Shaping a minibinder for a hemerythrin-like protein

The target is a hemerythrin-like domain-containing protein from Lysobacter: MPDTIYDALRESHEVQRSLCRKLLRSKPGEGRQELFTALRIELAAHEAAEERYLYVPMLMNDAGLDSSRHALHEHHELDELVEDLRERPPGDRGWMNTMRKLSKKVHHHLKEEESKFFQVSGKLIGAGDKLKLAKQYRRDYQRMVDKLRAQ

The starting binder has 71 residues: MDDIKVYAIRVYFTLQEMGLVEDEEELRKYAKRYIERLLGDSLSEEIDNIIEIIEKGKGKVESKRELIKKL

Backbone model:
């Protein structure tokens, strides 16, 4: 079966959705902290590899420019919410309110990518290149996960 | 924090990690082109200043987020 960059990106998106769901149901304690660390690493690794192989290259194509701008802006907004949560202990009274905001932002961003930005980029990238980019994304994503876990 | 600086830093480090050019001066030229696409040509001089700050700071920080805090 063909494996495109969009297949690889959707796999990462499902990991993000699952972690958000688990976090929203979590109680303060070590389990919540472990789940949040997993989400933080997942988002950082996914964003870095996605920007490298999809959105930053798209800046040079007029048809992809608006989608790339939007995605980069939303990645920054996600990063800011993640950092706010990171600076709070999981038991902080405001922690879950911010986590709900992050989850809503993640779901909105993923839906927008899957329904709009991927369609735009899919018209710009040839079929063979979609397969090559999948391999590049998966390798770089894993490299980033391993790097972030070692820190 | 100025969103312009954040976007410039994200794009700069992404291009560096892509490894399409080995020369720092060529990286600067590529980064300027991409960042101008993102932010618009009207900010060309400000983008030059931001890239210069990135170039001076990038060897002194562990992450792009740490560099953003310094700007």
């Amino acid at each position: 079966m063909p494996d495109t960059i969009y297949d690889a990106l959707r796999e990462s998106h499902e990991v993000q959705r699952s972690l958000c769901r688990k976090l929203l149901r979590s109680k303060p304690g070590e389990g919540r902290q472990e789940l949040f660390t997993a989400l933080r690493i997942e988002l950082a690794a996914h964003e870095a590899a996605e920007e490298r192989y999809l959105y930053v290259p798209m800046l040079m194509n007029d048809a992809g420019l608006d989608s790339s701008r939007h995605a980069l802006h939303e990645h920054h907004e996600l990063d800011e919410l993640v950092e706010d949560l990171r600076e709070r202990p999981p038991g902080d009274r405001g922690w879950m309110n911010t986590m709900r905001k992050l989850s809503k932002k993640v779901h909105h961003h993923l839906k927008e990518e899957e329904s709009k930005f991927f369609q735009v980029s899919g018209k710009l990238i040839g079929a063979g290149d979609k397969l090559k980019l999948a391999k590049q994304y998966r390798r770089d994503y894993q490299r980033m996960v391993d790097k972030l876990r070692a820190q | 924090m100025d969103d312009i600086k954040v976007y410039a830093i994200r794009v700069y480090f992404t291009l560096q990690e892509m490894g399409l050019v080995e020369d720092e001066e060529e990286l600067r030229k590529y980064a300027k082109r991409y960042i101008e696409r993102l932010l618009g040509d009207s900010l060309s001089e400000e983008i030059d200043n931001i890239i210069e700050i990135i170039e001076k700071g990038k060897g002194k920080v562990e992450s792009k987020r740490e560099l953003i805090k310094k700007l």

The site is mostly helical. It includes acidic target residues (E47, E51, D62, D79, E83), a hydrophobic patch (V56, L59, M60, L65, L72), and several histidines and arginines. The binder meets it mainly through helices 1 and 2.

Each mutant is made from the running best, initially the starting binder, and compared with it. All structures and outcomes here are computed predictions, untested by experiment.

Problem: What does E to D at position 17, in binder helix 1, do?

Solution: The mutation is predicted to be harmless, and the running best stays. The shorter acid still lies against target R52 and moves its salt bridge there from target R143, apparently an even trade.

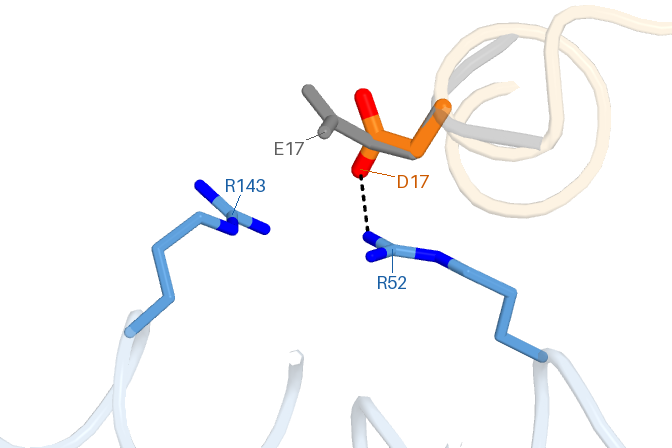
E to D at position 17, with the old side chain gray, the new one orange, and target R52 and R143 blue. These views use one predicted model apiece and draw its polar contacts as dashes; the text goes by what most predictions agree on, which may be fewer bonds.

Problem: How does helix 1 take R to Y at position 10 with T to R at position 14?

Solution: The pair is predicted to be very harmful. Binder R10 normally forms salt bridges with target E47, E51 and D79, while binder T14 rests on target R52 and V56. The mutant cannot be placed reliably; lost charge pairing or crowding could be responsible.

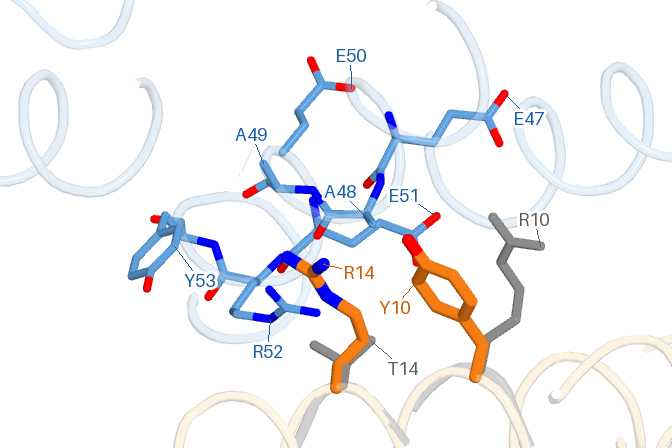
R to Y at position 10 and T to R at position 14, overlaid on the earlier pose near target E47, E51 and R52.

Problem: What about R to K at position 10 with L to E at position 15?

Solution: These mutations are predicted to impair binding severely, leaving no trustworthy pose. Lysine keeps the charge but lacks arginine's broad hydrogen-bonding group, and glutamate puts a charge where binder L15 meets hydrophobic target V56. Either could be at fault.

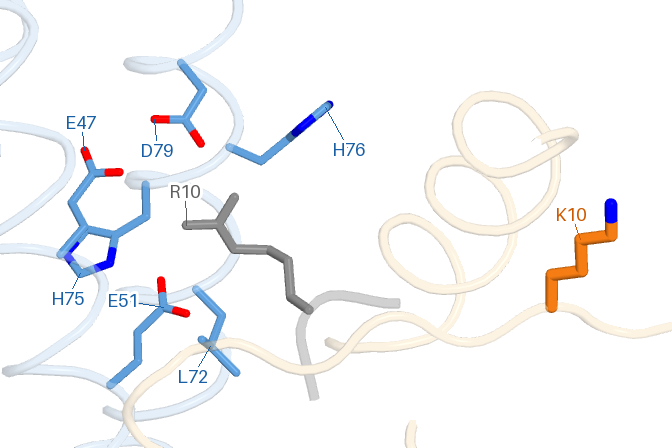
R to K at position 10, overlaid on the earlier pose near target E47, E51 and D79.

Problem: What follows from D to E at position 3 with E to W at position 17, both in helix 1?

Solution: The combination is predicted to be harmful. Binder position 3 merely grazes the target either way. Tryptophan stays against target R52 but trades the salt bridge with target R143 for a hydrogen bond to target D140. Binder R65 also switches acidic partners, so the cause is unclear.

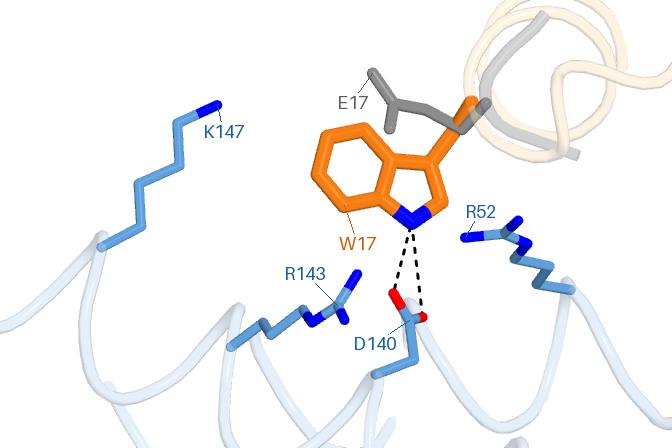
E to W at position 17, with target R52, D140, R143 and K147.

Problem: How does R to E at position 37, in helix 2, fare?

Solution: It is predicted to be very harmful. Binder R37 lies across target L59, M60 and L65, hydrogen-bonds to the backbone of that L59, and forms a salt bridge with target D62. Glutamate, which may repel D62, yields no reliable pose.

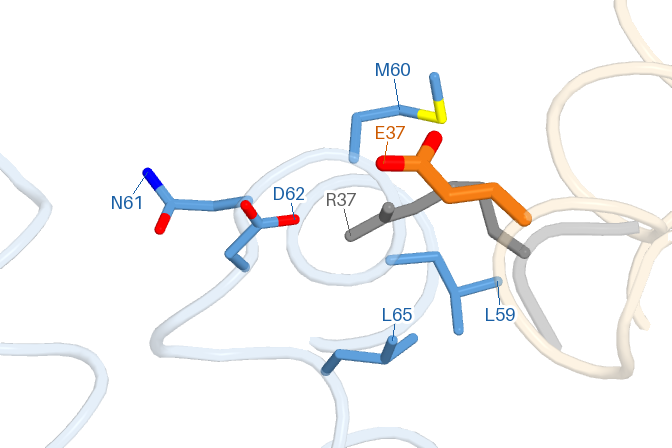
R to E at position 37, overlaid on the earlier pose near target L59, M60 and D62.

Problem: And R to M at position 37?

Solution: This is predicted to impair binding greatly, and the binder's placement becomes uncertain. Methionine could mimic arginine's greasy stem but not its polar tip, suggesting that hydrophobic contact alone is insufficient.

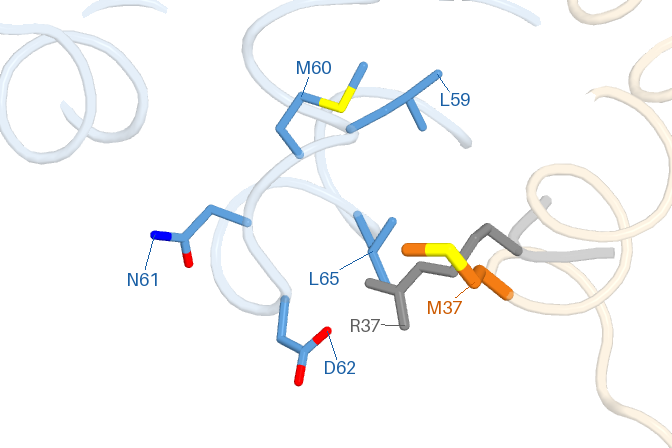
R to M at position 37, with target L59, M60, D62 and L65.

Problem: What is the effect of T to S at position 14?

Solution: It is predicted to improve binding, and this mutant becomes the running best. Serine keeps the contacts with target R52 and V56, while binder R65 loses its salt bridge to target E83. Dropping a methyl group may ease a tight fit, though the contacts do not explain the gain.

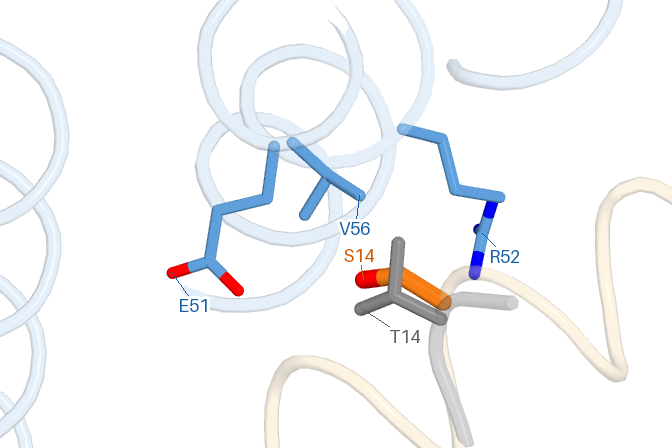
T to S at position 14, with target E51, R52 and V56.

Problem: What comes of L to M at position 38, in helix 2, with R to Q at position 65, in helix 4?

Solution: The pair is predicted to be helpful, and both join S14 in the running best. Flexible methionine keeps leucine's contacts with target L59, R69 and L72. Glutamine gives up arginine's salt bridge to target D79 and its contact with target E83. Elsewhere, binder D3 gains a hydrogen bond to target H76, and binder K69 loses a salt bridge to target E87. Neither mutation can be credited alone.

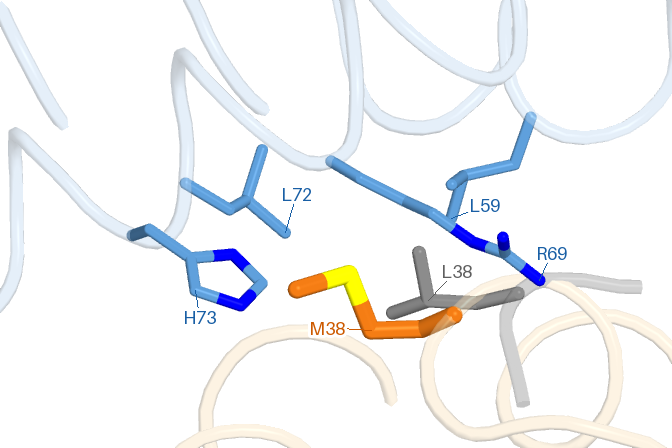
L to M at position 38, with target L59, R69, L72 and H73.

Problem: What if V to I at position 6, in helix 1, accompanies Q to R at position 65?

Solution: Together they are predicted to impair binding. Isoleucine touches target H76 as valine does, and the restored arginine pairs with target E83, but binder D3 loses its bond to target H76. An added salt bridge does not guarantee a gain.

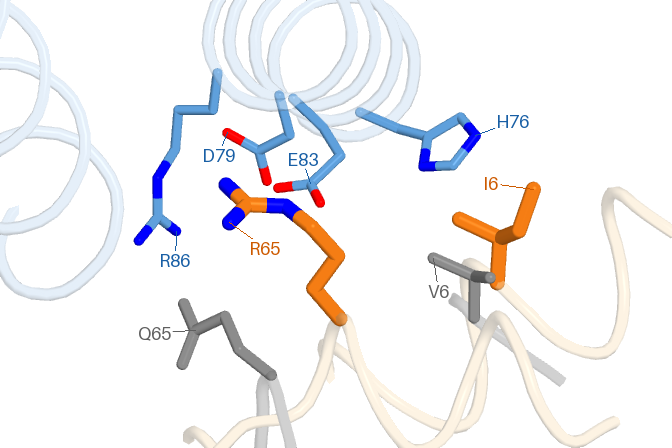
V to I at position 6 and Q to R at position 65, with target H76, D79, E83 and R86.

Problem: How do Y to F at position 34, in helix 2, and K to F at position 64, in helix 4, fare together?

Solution: They are predicted to be very harmful. Binder position 34 keeps target L59 and M60, but binder positions 14, 15 and 34 all lose target V56. Position 64 loses a faint contact with target A48. Binder Y7 gains contacts with target R69 and L72, suggesting a shifted fit that either mutation might cause.

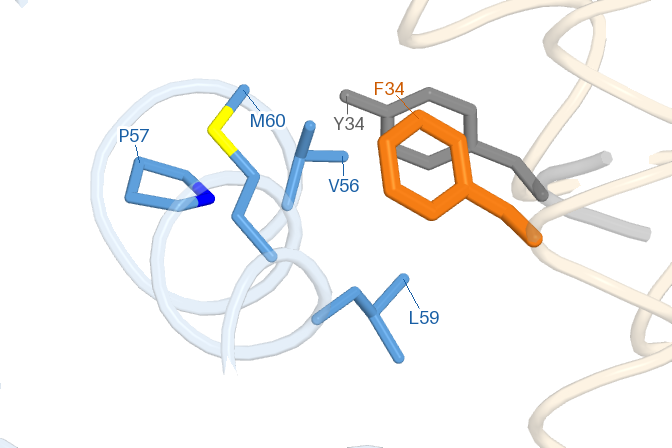
Y to F at position 34, with target V56, P57, L59 and M60.

Problem: What does V to F at position 11, in helix 1, do?

Solution: It is predicted to impair binding severely. Valine only brushes target V56, L59 and L72, yet phenylalanine leaves no dependable pose. The space is probably too small for a ring.

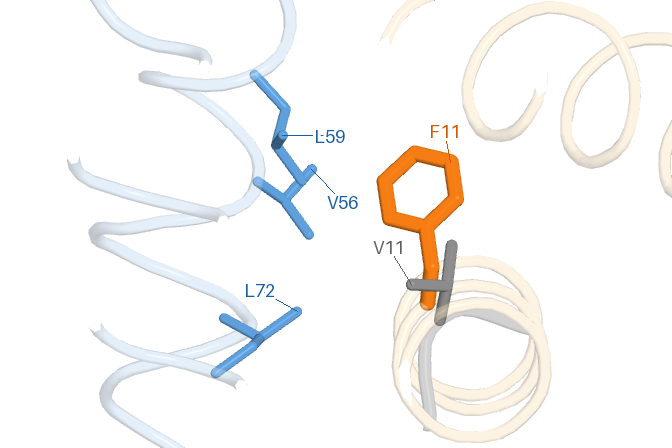
V to F at position 11, with target V56, L59 and L72.

Problem: What about E to F at position 62, in a binder loop?

Solution: The mutation is predicted to be harmful. Glutamate grazes target K147, whereas phenylalanine finds no lasting partner. Binder K69 also loses a salt bridge to target E83, so the effect may be indirect.

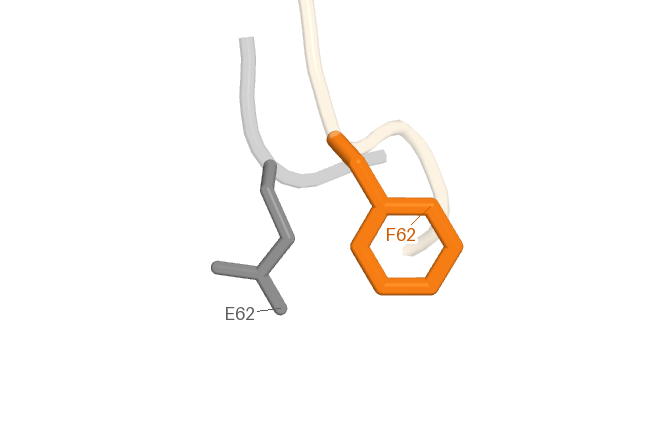
E to F at position 62, with no target residue near enough to draw.

Problem: How does R to K at position 10 fare with L to P at position 15?

Solution: This pair is predicted to be very harmful, and no convincing pose emerges. Proline may distort helix 1 where leucine meets target V56, and lysine may span the target's acids poorly. The two effects cannot be separated.

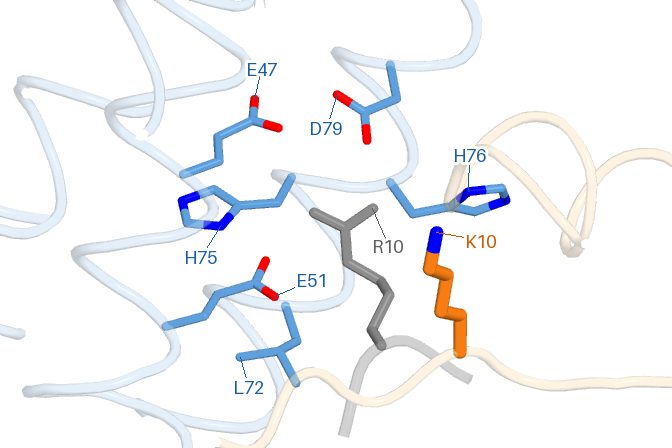
R to K at position 10, overlaid on the earlier pose near target E47, E51, H75 and D79.

Problem: What happens with R to Y at position 37?

Solution: It is predicted to impair binding greatly, with no reliable placement. A rigid, neutral ring presumably cannot reproduce arginine's reach to target D62 and the backbone of target L59.

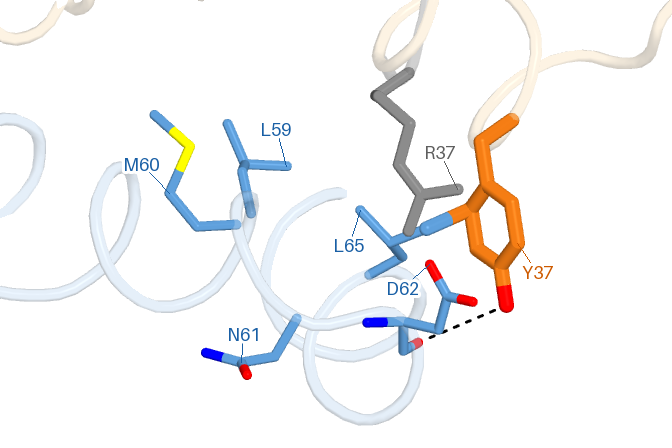
R to Y at position 37, with target L59, M60, D62 and L65.

Problem: And R to H at position 37?

Solution: Histidine is predicted to be harmful, though less so than the other replacements here. It keeps the backbone bond to target L59 and the contact with target M60. However, the salt bridge to target D62 becomes a hydrogen bond, and packing against target L59 and L65 disappears. It seems to do only part of arginine's job.

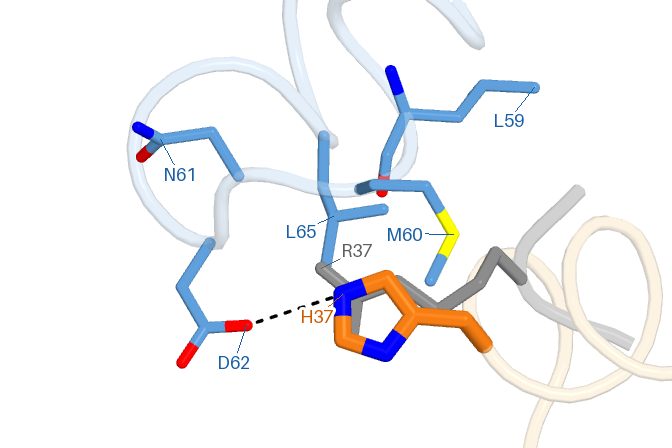
R to H at position 37, with target L59, M60, D62 and L65.

Problem: What is the effect of S to Q at position 14?

Solution: It is predicted to be very harmful. Glutamine adds hydrogen bonds to target E51 and R52, but binder D3 loses its bond to target H76, and the backbone of binder R37 loses its bond to target R69. The longer side chain may push the binder out of position.

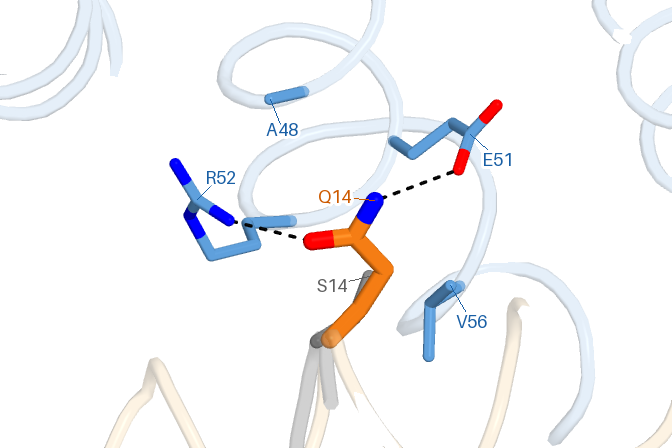
S to Q at position 14, with target A48, E51, R52 and V56.

Problem: How does the loop take E to A at position 62?

Solution: This is predicted to be harmless, and the running best stays. Alanine still grazes target K147, and binder Q65 gains a hydrogen bond to target D79. The charge seems dispensable, so phenylalanine's penalty more likely reflects its bulky, greasy ring.

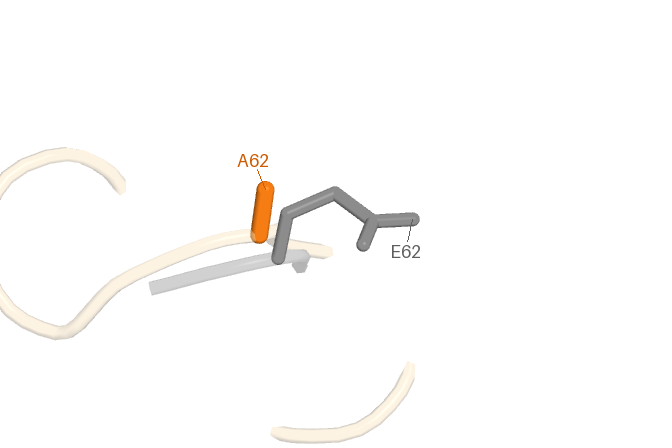
E to A at position 62, with no target residue near enough to draw.

Problem: What does R to Y at position 10 do alone?

Solution: It is predicted to impair binding severely, leaving no credible pose. Neutral tyrosine cannot replace the salt bridges to target E47, E51 and D79. This mutation could therefore account for the earlier result when it is paired with arginine at position 14.

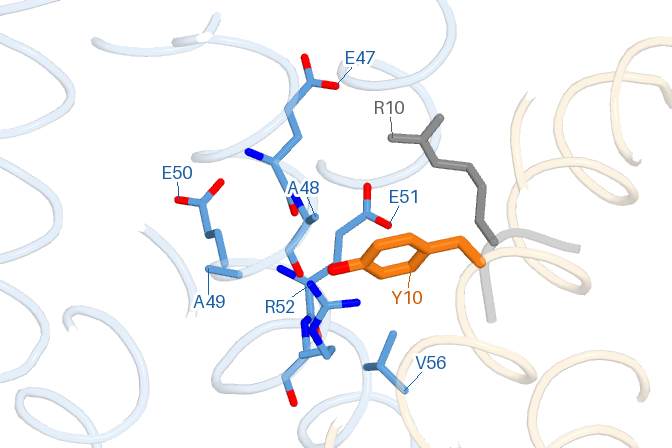
R to Y at position 10, overlaid on the earlier pose near target E47, E51 and R52.

The overall best carries T to S at position 14, L to M at position 38 and R to Q at position 65. Its interface is modelled with confidence, and it is predicted to bind better than the start.

Its sequence is: MDDIKVYAIRVYFSLQEMGLVEDEEELRKYAKRYIERMLGDSLSEEIDNIIEIIEKGKGKVESKQELIKKL

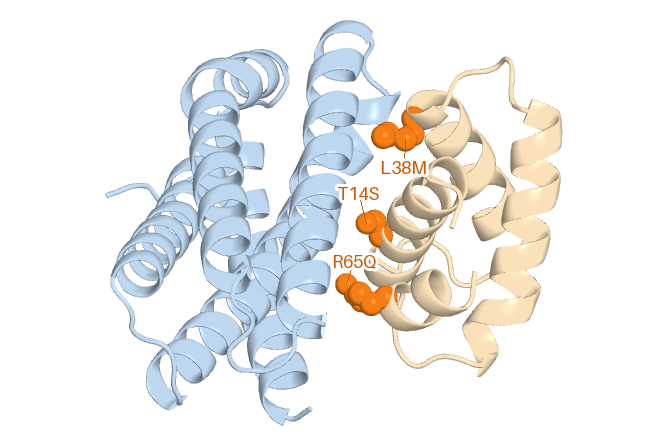
The final complex, with the target pale blue, the binder pale orange and the changed side chains as orange spheres.

The predictions favor two arginines on the binder: R10 for the acidic cluster of target E47, E51 and D79, and R37 to cross the hydrophobic patch and reach target D62. Around them, binder L15, Y34 and M38 cover that patch, binder V6 and Y7 meet the target's histidines, and binder E17 and M18 rest on target R52.

They also favor small side chains at binder positions 11 and 14, namely valine and serine, and accept either acid at 17. M38 and Q65 are supported only as a pair. They argue against replacing either key arginine, putting a large ring at 11 or 62, or lengthening residue 14 for extra hydrogen bonds.